Engineer: The target is thiopurine S-methyltransferase from Halochromatium salexigens: MGLYRAGKRESLPRDVRHLAKLLPDGVRSLLITLEYDQSRMKGPPFSVAEREVRTLFEPSFQVETLSVFDALAESPRFRARGLEALSERIYRLQRCARTP

The starting binder is a nanobody, numbered sequentially along its chain: EVQLLESGGGLVQPGGSLRLSCAASGRSINNYIMGWFRQAPGKGREFVATIIVRYNVTYYGDSVKGRFTISRDNSKNTAYLQMNSLRAEDTAVYYCAAERLWYDDDDGDDGKNYWGQGTQVTVSS

Folding the sequences together gives this model.
């Protein structure tokens, strides 16, 4: 199982395709993302919502949400900027078997 | 910028226990995801355990779940792997790894994990 951090950048769909090509079938990985209102803060780090994670990864991976943490309380500088929510999300990714 | 020093490996009989340590220097481990991987001769590297240090959240490989426990001590800037009920198939070089947790320090992401040099664990009668 590998560890990955994902950010929302113009290259993210390509990065997901590259990862899907490199990983053997059935391999499990952890993916860690932040989710917040991107209109309130530019990044980096960028916000990647759960729906976007599923859209990008589910063509090649089984996606399971393992944990969601309220990270706002531990992030005073984000709280001072007026964010009303900041979550850190952890997913298990499992590479789907490729169809011959 | 993070240096990882593993210790605690050695020779142990089946059913025995060992505790591995991974002392970090350079930065606080509280901002990191710490993990252990192992590689047996002629095999690929296998995930063993990981801890998200800030939240004390742990995940384990299927082959070690229930027998191994990952933990941390922030005051010593060190992660630990307690290995119980050891079996011959646990024989491997064990590597500590660290990767920065996202939102506290994201000035540059070169995409690299930090790795220790490895410590040998041998389980033999």
């Amino acid at each position: 199982m590998g560890l990955y951090r994902a950010g929302k950048r113009e290259s993210l769909p390509r990065d997901v395709r590259h990862l899907a090509k490199l990983l053997p079938d059935g391999v499990r990985s952890l993916l860690i993302t932040l989710e917040y209102d991107q209109s309130r803060m530019k990044g980096p780090p960028f916000s990647v919502a759960e729906r976007e994670v599923r859209t990008l990864f589910e063509p090649s991976f089984q996606v399971e949400t393992l944990s969601v943490f309220d990270a706002l309380a531990e992030s005073p500088r984000f709280r001072a900027r007026g964010l009303e929510a900041l979550s850190e999300r952890i997913y298990r990714l499992q590479r789907c078997a490729r169809t011959p | 910028e993070v240096q990882l020093l593993e210790s605690g490996g050695g020779l142990v009989q089946p059913g025995g226990s060992l505790r591995l340590s991974c002392a970090a220097s350079g930065r606080s481990i509280n901002n990191y995801i710490m993990g252990w991987f192992r590689q047996a001769p002629g095999k690929g590297r296998e995930f063993v355990a990981t801890i998200i240090v800030r939240y004390n959240v742990t995940y384990y490989g299927d082959s070690v779940k229930g027998r191994f426990t990952i933990s941390r001590d922030n005051s010593k800037n060190t992660a630990y792997l307690q290995m119980n009920s050891l079996r011959a198939e646990d024989t491997a070089v064990y590597y500590c790894a660290a990767e920065r947790l996202w939102y506290d320090d994201d000035d540059g992401d070169d995409g690299k994990n930090y790795w220790g040099q490895g410590t040998q664990v041998t389980v033999s009668s």

Where does it sit?

Analyst: On a face built from the target's strands, including R5, I32, F69, E88 and I90, with a helical stretch carrying E74, R77 and F78, and a loop at P44 and P45. All structures and binding effects here come from computation, not measurement.

Engineer: The first round swaps Y59R in CDR2. What happens?

Analyst: Predicted binding is about the same. The tyrosine lies against target L30, L66 and I90 and hydrogen-bonds to S67. Arginine instead rests on target M1 and bonds to its backbone as the binder shifts. The old and new contacts may roughly balance. The starting design remains the current lead.

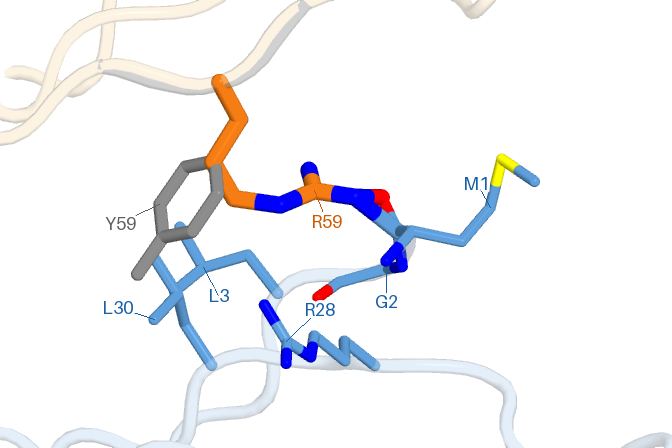
Y59R near target M1, L3 and L30, with the old binder overlaid on the new pose, the old side chain gray, the new one orange and target residues blue. Dashes in these pictures mark polar contacts in a single prediction; the text follows the consensus of the predictions, so the two can differ.

Engineer: And W102Y, in CDR3?

Analyst: It scores level with the current lead. Tryptophan covers target R5, A6, G7, L34 and P45, while the smaller tyrosine only grazes P45 in a shifted pose. The contacts don't explain why that loss costs so little. W102 stays.

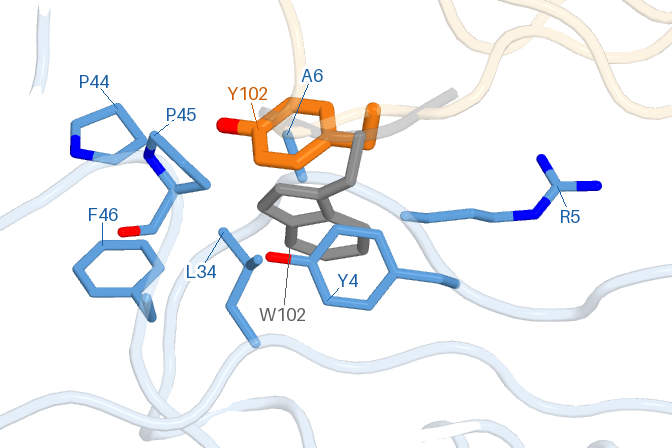
W102Y beside target R5, A6, L34 and P45.

Engineer: What about N30R, in CDR1?

Analyst: It comes out ahead in the prediction and becomes the current lead. Asparagine has no steady partner, whereas the long, positive arginine forms a salt bridge with target E74. Binder W102 also gains contact with target F78 and a hydrogen bond to E88, so the bridge need not be the whole reason.

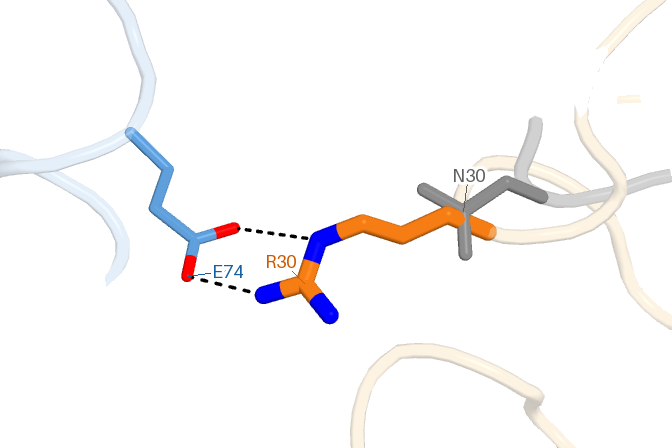
N30R with target E74.

Engineer: How does Y55H in CDR2 fare?

Analyst: Predicted binding is much stronger, and the swap is carried forward. Tyrosine sits against target F69 and E88, hydrogen-bonding to the latter. Histidine keeps those contacts, adds a hydrogen bond to target S67 and nestles against I90 as the pose shifts. Its compact ring, with two nitrogens able to hydrogen-bond, probably suits a spot where polar and greasy side chains meet.

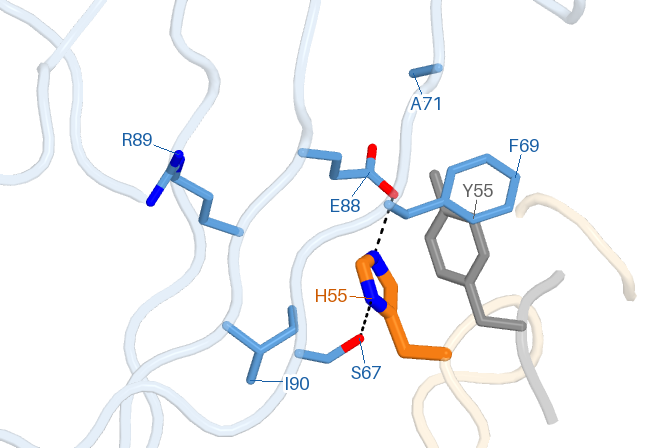
Y55H among target S67, F69, E88 and I90.

Engineer: Next come R30F in CDR1, I52V in CDR2, and L101Y and D104F in CDR3, all together.

Analyst: Computed binding goes down, so none is kept. Binder F30 trades the salt bridge to target E74 for packing against E74 and F69. V52 touches target I32 and I90 just as isoleucine does. Y101 keeps the backbone hydrogen bond to target R5 and adds a bond to E88, while F104 reaches target L34 and F78, where aspartate only brushes P44. Added contacts don't guarantee a better prediction, and no single swap can be blamed.

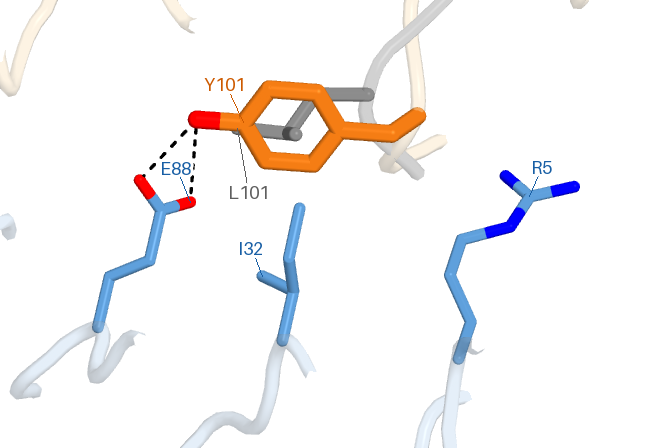
L101Y with target R5, I32 and E88.

Engineer: What does R30Q do alone?

Analyst: The prediction hardly moves, and R30 stays. Neutral glutamine loses the salt bridge to target E74 and finds no lasting replacement. That suggests the bridge itself is dispensable in this design.

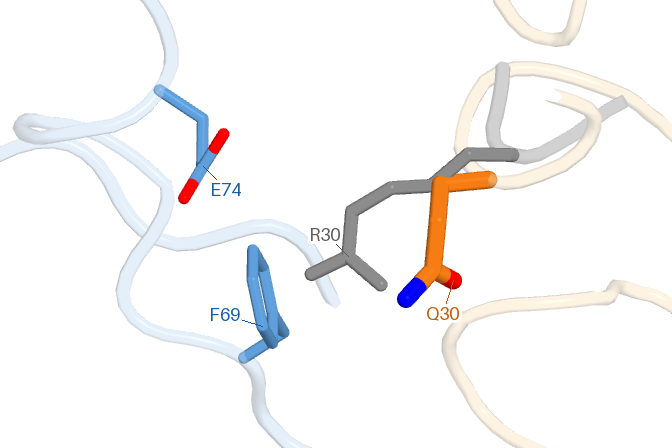
R30Q near target F69 and E74.

Engineer: And R54K, in CDR2?

Analyst: It scores below the current lead and is dropped. Arginine lies against target F69 and pairs with E88. Lysine pairs with both E74 and E88 but leaves F69, and neighboring binder H55 loses its hold on target S67 and I90. Arginine's flat end group may supply packing that positive charge alone cannot.

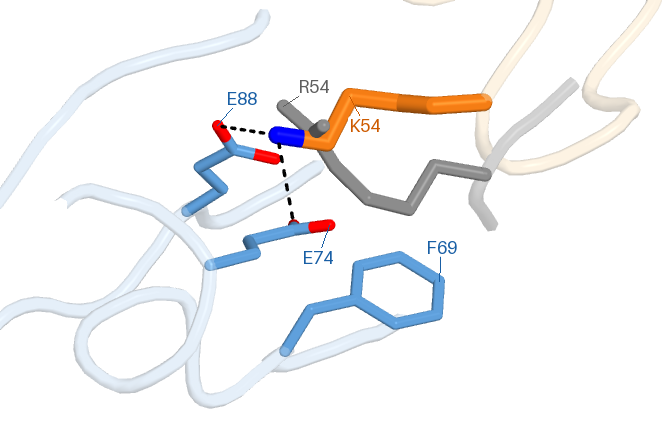
R54K with target F69, E74 and E88.

Engineer: What follows from H55M?

Analyst: It comes out far behind in the prediction, so H55 stays. Histidine bonds to target S67 and E88 while fitting against F69 and I90. With methionine, no reliable pose emerges, leaving no new contacts to describe. A flexible, greasy side chain plausibly cannot replace that polar ring.

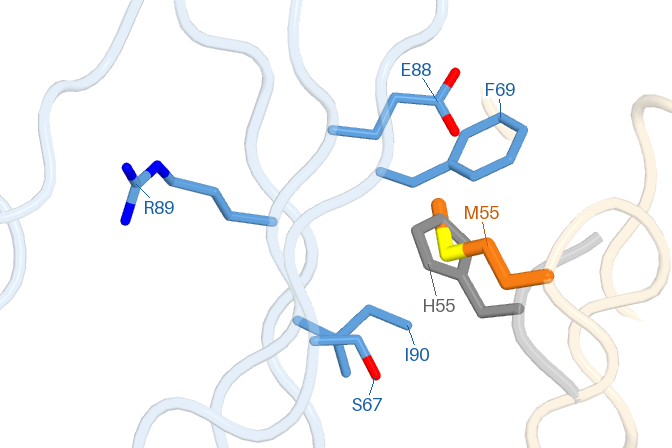
H55M near target S67, F69, E88 and I90.

Engineer: This round combines N31G in CDR1, V57I in CDR2, and E99D and R100E in CDR3.

Analyst: The set is expected to help, and it becomes the current lead. Binder position 31 has no steady contact before or after. The larger I57 lies against target L66 and I90, where valine touches L30 and I90. D99 preserves the salt bridge to target R5, and E100 preserves the backbone hydrogen bond to it. Turning position 100 negative may suit the neighborhood of that arginine, but the credit belongs to the group.

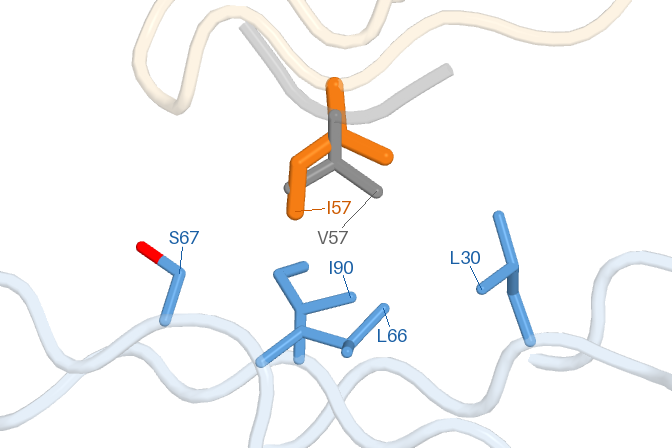
V57I with target L30, L66, S67 and I90.

Engineer: How about E100N, L101I, D104T and D105T, all in CDR3?

Analyst: Predicted binding is weaker, and the set is discarded. N100 still bonds to target R5 through the backbone, but I101 loses leucine's backbone bond there and moves from target I32 to E88. T104 exchanges a salt bridge with target R77 for contact with F78, and T105 loses a faint touch on P44. Stripping negative charge near the target's arginines could contribute, though the effects can't be separated.

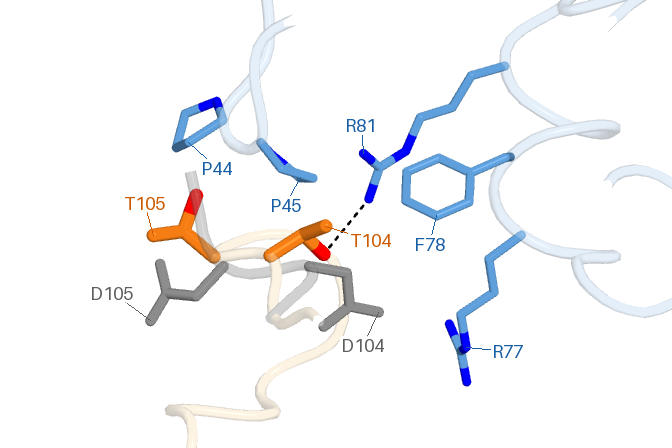
D104T and D105T near target P44, R77, F78 and R81.

Engineer: And I57V in CDR2 with L101T in CDR3?

Analyst: Computed binding falls sharply, so neither is kept. V57 leaves target L66 and I90 for F69. The short, polar T101 only skims target R5, losing leucine's backbone bond and its contact with I32. The pose shifts, and binder H55 loses its bond to target S67. Shrinking these side chains may unseat the loops, but either swap could be responsible.

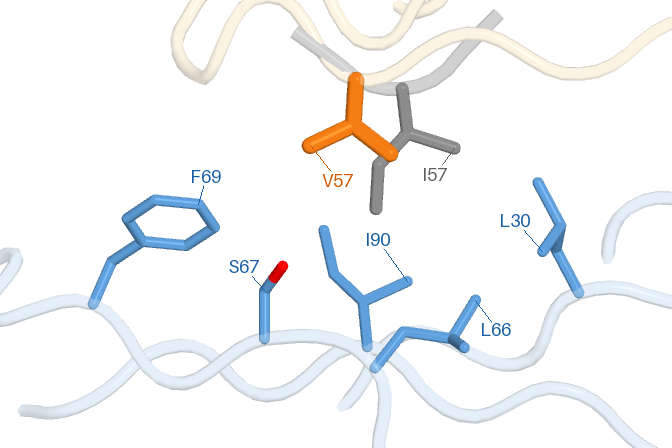
I57V near target L66, F69 and I90.

Engineer: What does R30H give in CDR1?

Analyst: It is expected to hurt, and R30 remains. Arginine lies against target E74 and forms a salt bridge, while the shorter, mostly neutral histidine makes just a hydrogen bond. Since glutamine loses the bridge without a predicted cost in an earlier design, charge alone is an incomplete explanation.

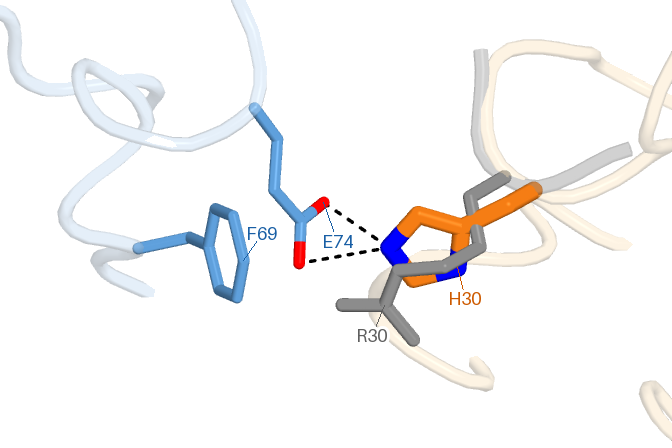
R30H beside target F69 and E74.

Engineer: Next is D105W, in CDR3.

Analyst: It scores about even and isn't adopted. Aspartate scarcely reaches target P44, whereas tryptophan spreads over G7, K8, P44 and P45. Covering these target loops seems to add little.

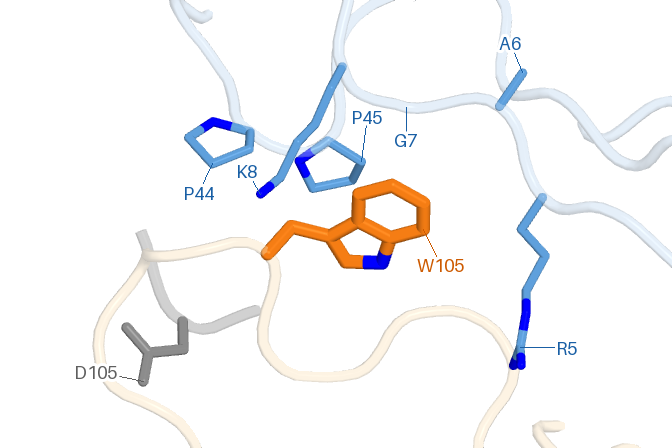
D105W near target G7, K8, P44 and P45, with the old binder overlaid on the new pose.

Engineer: And R27N, in CDR1?

Analyst: Predicted binding is essentially unchanged, so the current lead stands. Binder R27 sits near target R77, positive beside positive. Asparagine removes that pairing and makes no steady contact, suggesting any repulsion is mild.

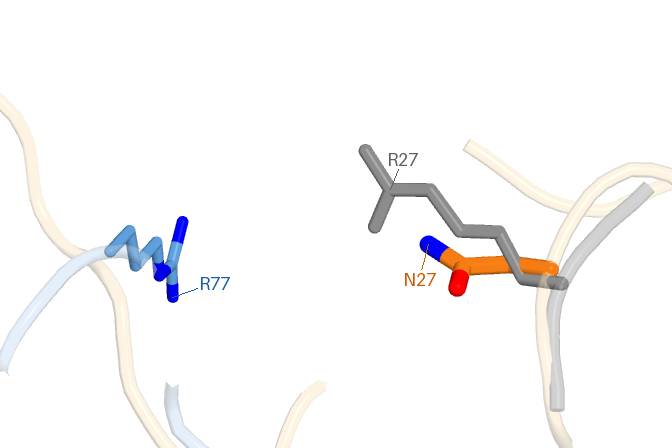
R27N near target R77.

Engineer: What about R27K?

Analyst: It ties in the prediction and isn't kept. Lysine leaves a positive charge near target R77, just as arginine does. Binder D104 gains a salt bridge to target R81 without apparent benefit. Position 27 looks tolerant.

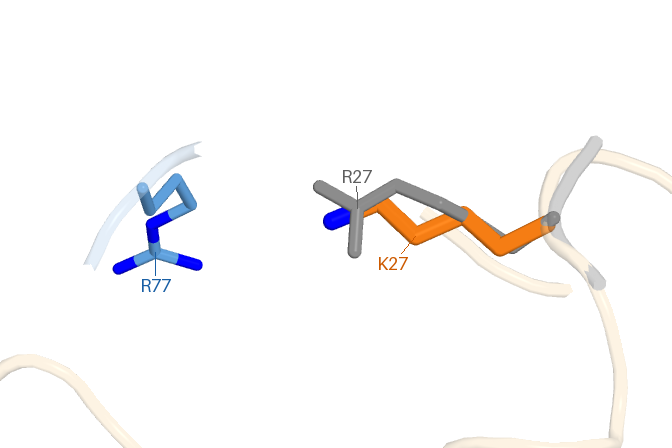
R27K near target R77.

Engineer: How does D106E in CDR3 do?

Analyst: Computed binding holds steady, and D106 stays. Both acids only brush target P44, so the longer side chain apparently finds nothing useful within reach.

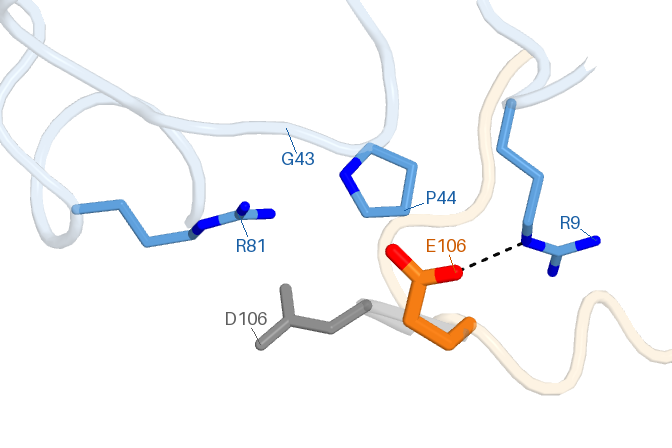
D106E near target G43, P44 and R81.

Engineer: And L101W, in the same loop?

Analyst: It scores far below the current lead and is dropped. Leucine touches target I32 and bonds to R5 through the backbone. Tryptophan keeps I32 and hydrogen-bonds to target E88, but loses the R5 bond. The pose shifts, taking binder R54 off target F69. The bulky ring may not fit without displacing the rest of the interface.

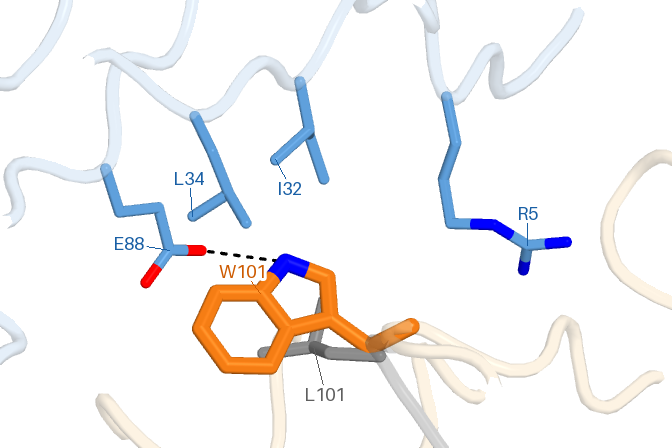
L101W among target R5, I32, L34 and E88.

Engineer: What happens with Y103V and D104I together in CDR3?

Analyst: Predicted binding is stronger, and both are kept. Position 103 makes only glancing contact with target P44 and P45 either way. I104 gives up aspartate's salt bridge to target R77 and lies against R77, F78 and R81. Binder D105 also gains a backbone-to-backbone hydrogen bond with target P44. Isoleucine plausibly suits the aromatic ring and the arginines' hydrocarbon stems, but neither swap is isolated.

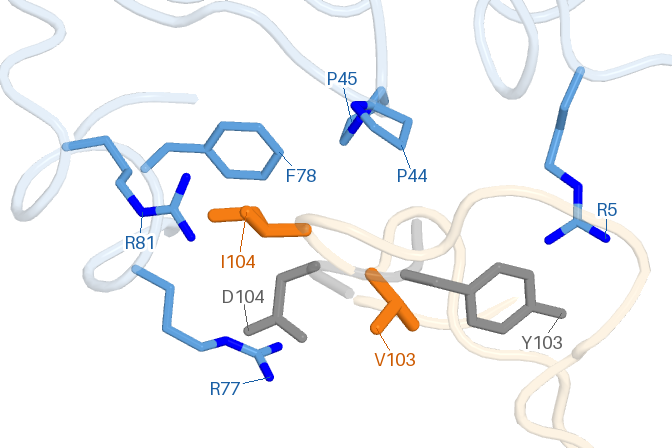
Y103V and D104I near target P44, P45, R77, F78 and R81.

Engineer: Which design is best overall?

Analyst: That one, carrying N30R, N31G, Y55H, V57I, E99D, R100E, Y103V and D104I. It comes out far ahead of the start in the prediction, with a confidently modelled interface.

Its sequence is: EVQLLESGGGLVQPGGSLRLSCAASGRSIRGYIMGWFRQAPGKGREFVATIIVRHNITYYGDSVKGRFTISRDNSKNTAYLQMNSLRAEDTAVYYCAADELWVIDDDGDDGKNYWGQGTQVTVSS

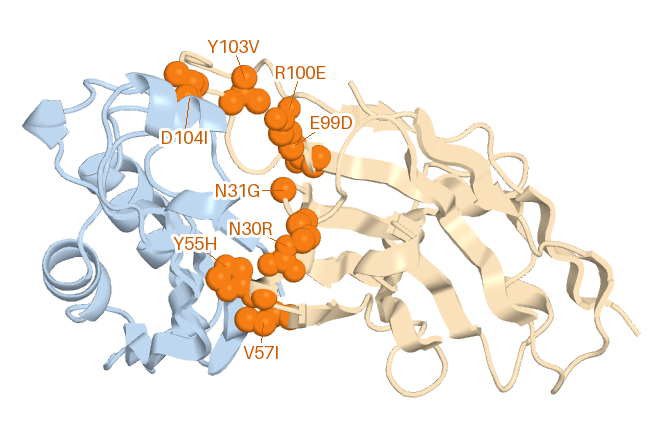
The final complex, with the target pale blue, the binder pale orange and side chains that differ from the start as orange spheres.

Engineer: So what does this target want from a binder?

Analyst: In CDR2, the predictions most clearly favor histidine at 55, bonding to target S67 and E88. They also favor arginine at 54, lying on target F69 and pairing with E74 and E88. Isoleucines at binder 52 and 57 cover the greasy strand surface around target I90. In CDR1, arginine at 30 faces target E74, though glutamine does about as well where tried.

In CDR3, the favored design has acids at 99 and 100 pairing with target R5 and R77, leucine at 101 keeping a backbone bond to R5, and isoleucine at 104 against target F78. The swaps at 99, 100 and 104 come in groups, so their individual value is uncertain. Binder W102 makes broad contact, yet tyrosine scores similarly in the starting design.

The predictions argue against methionine at 55, lysine at 54, histidine at 30, tryptophan at 101, and shrinking 57 and 101 together. Single swaps at 27, 105 and 106 change little. What they favor is side chains that fit the central strands while preserving the hydrogen bonds there, more than extra contact around the edges.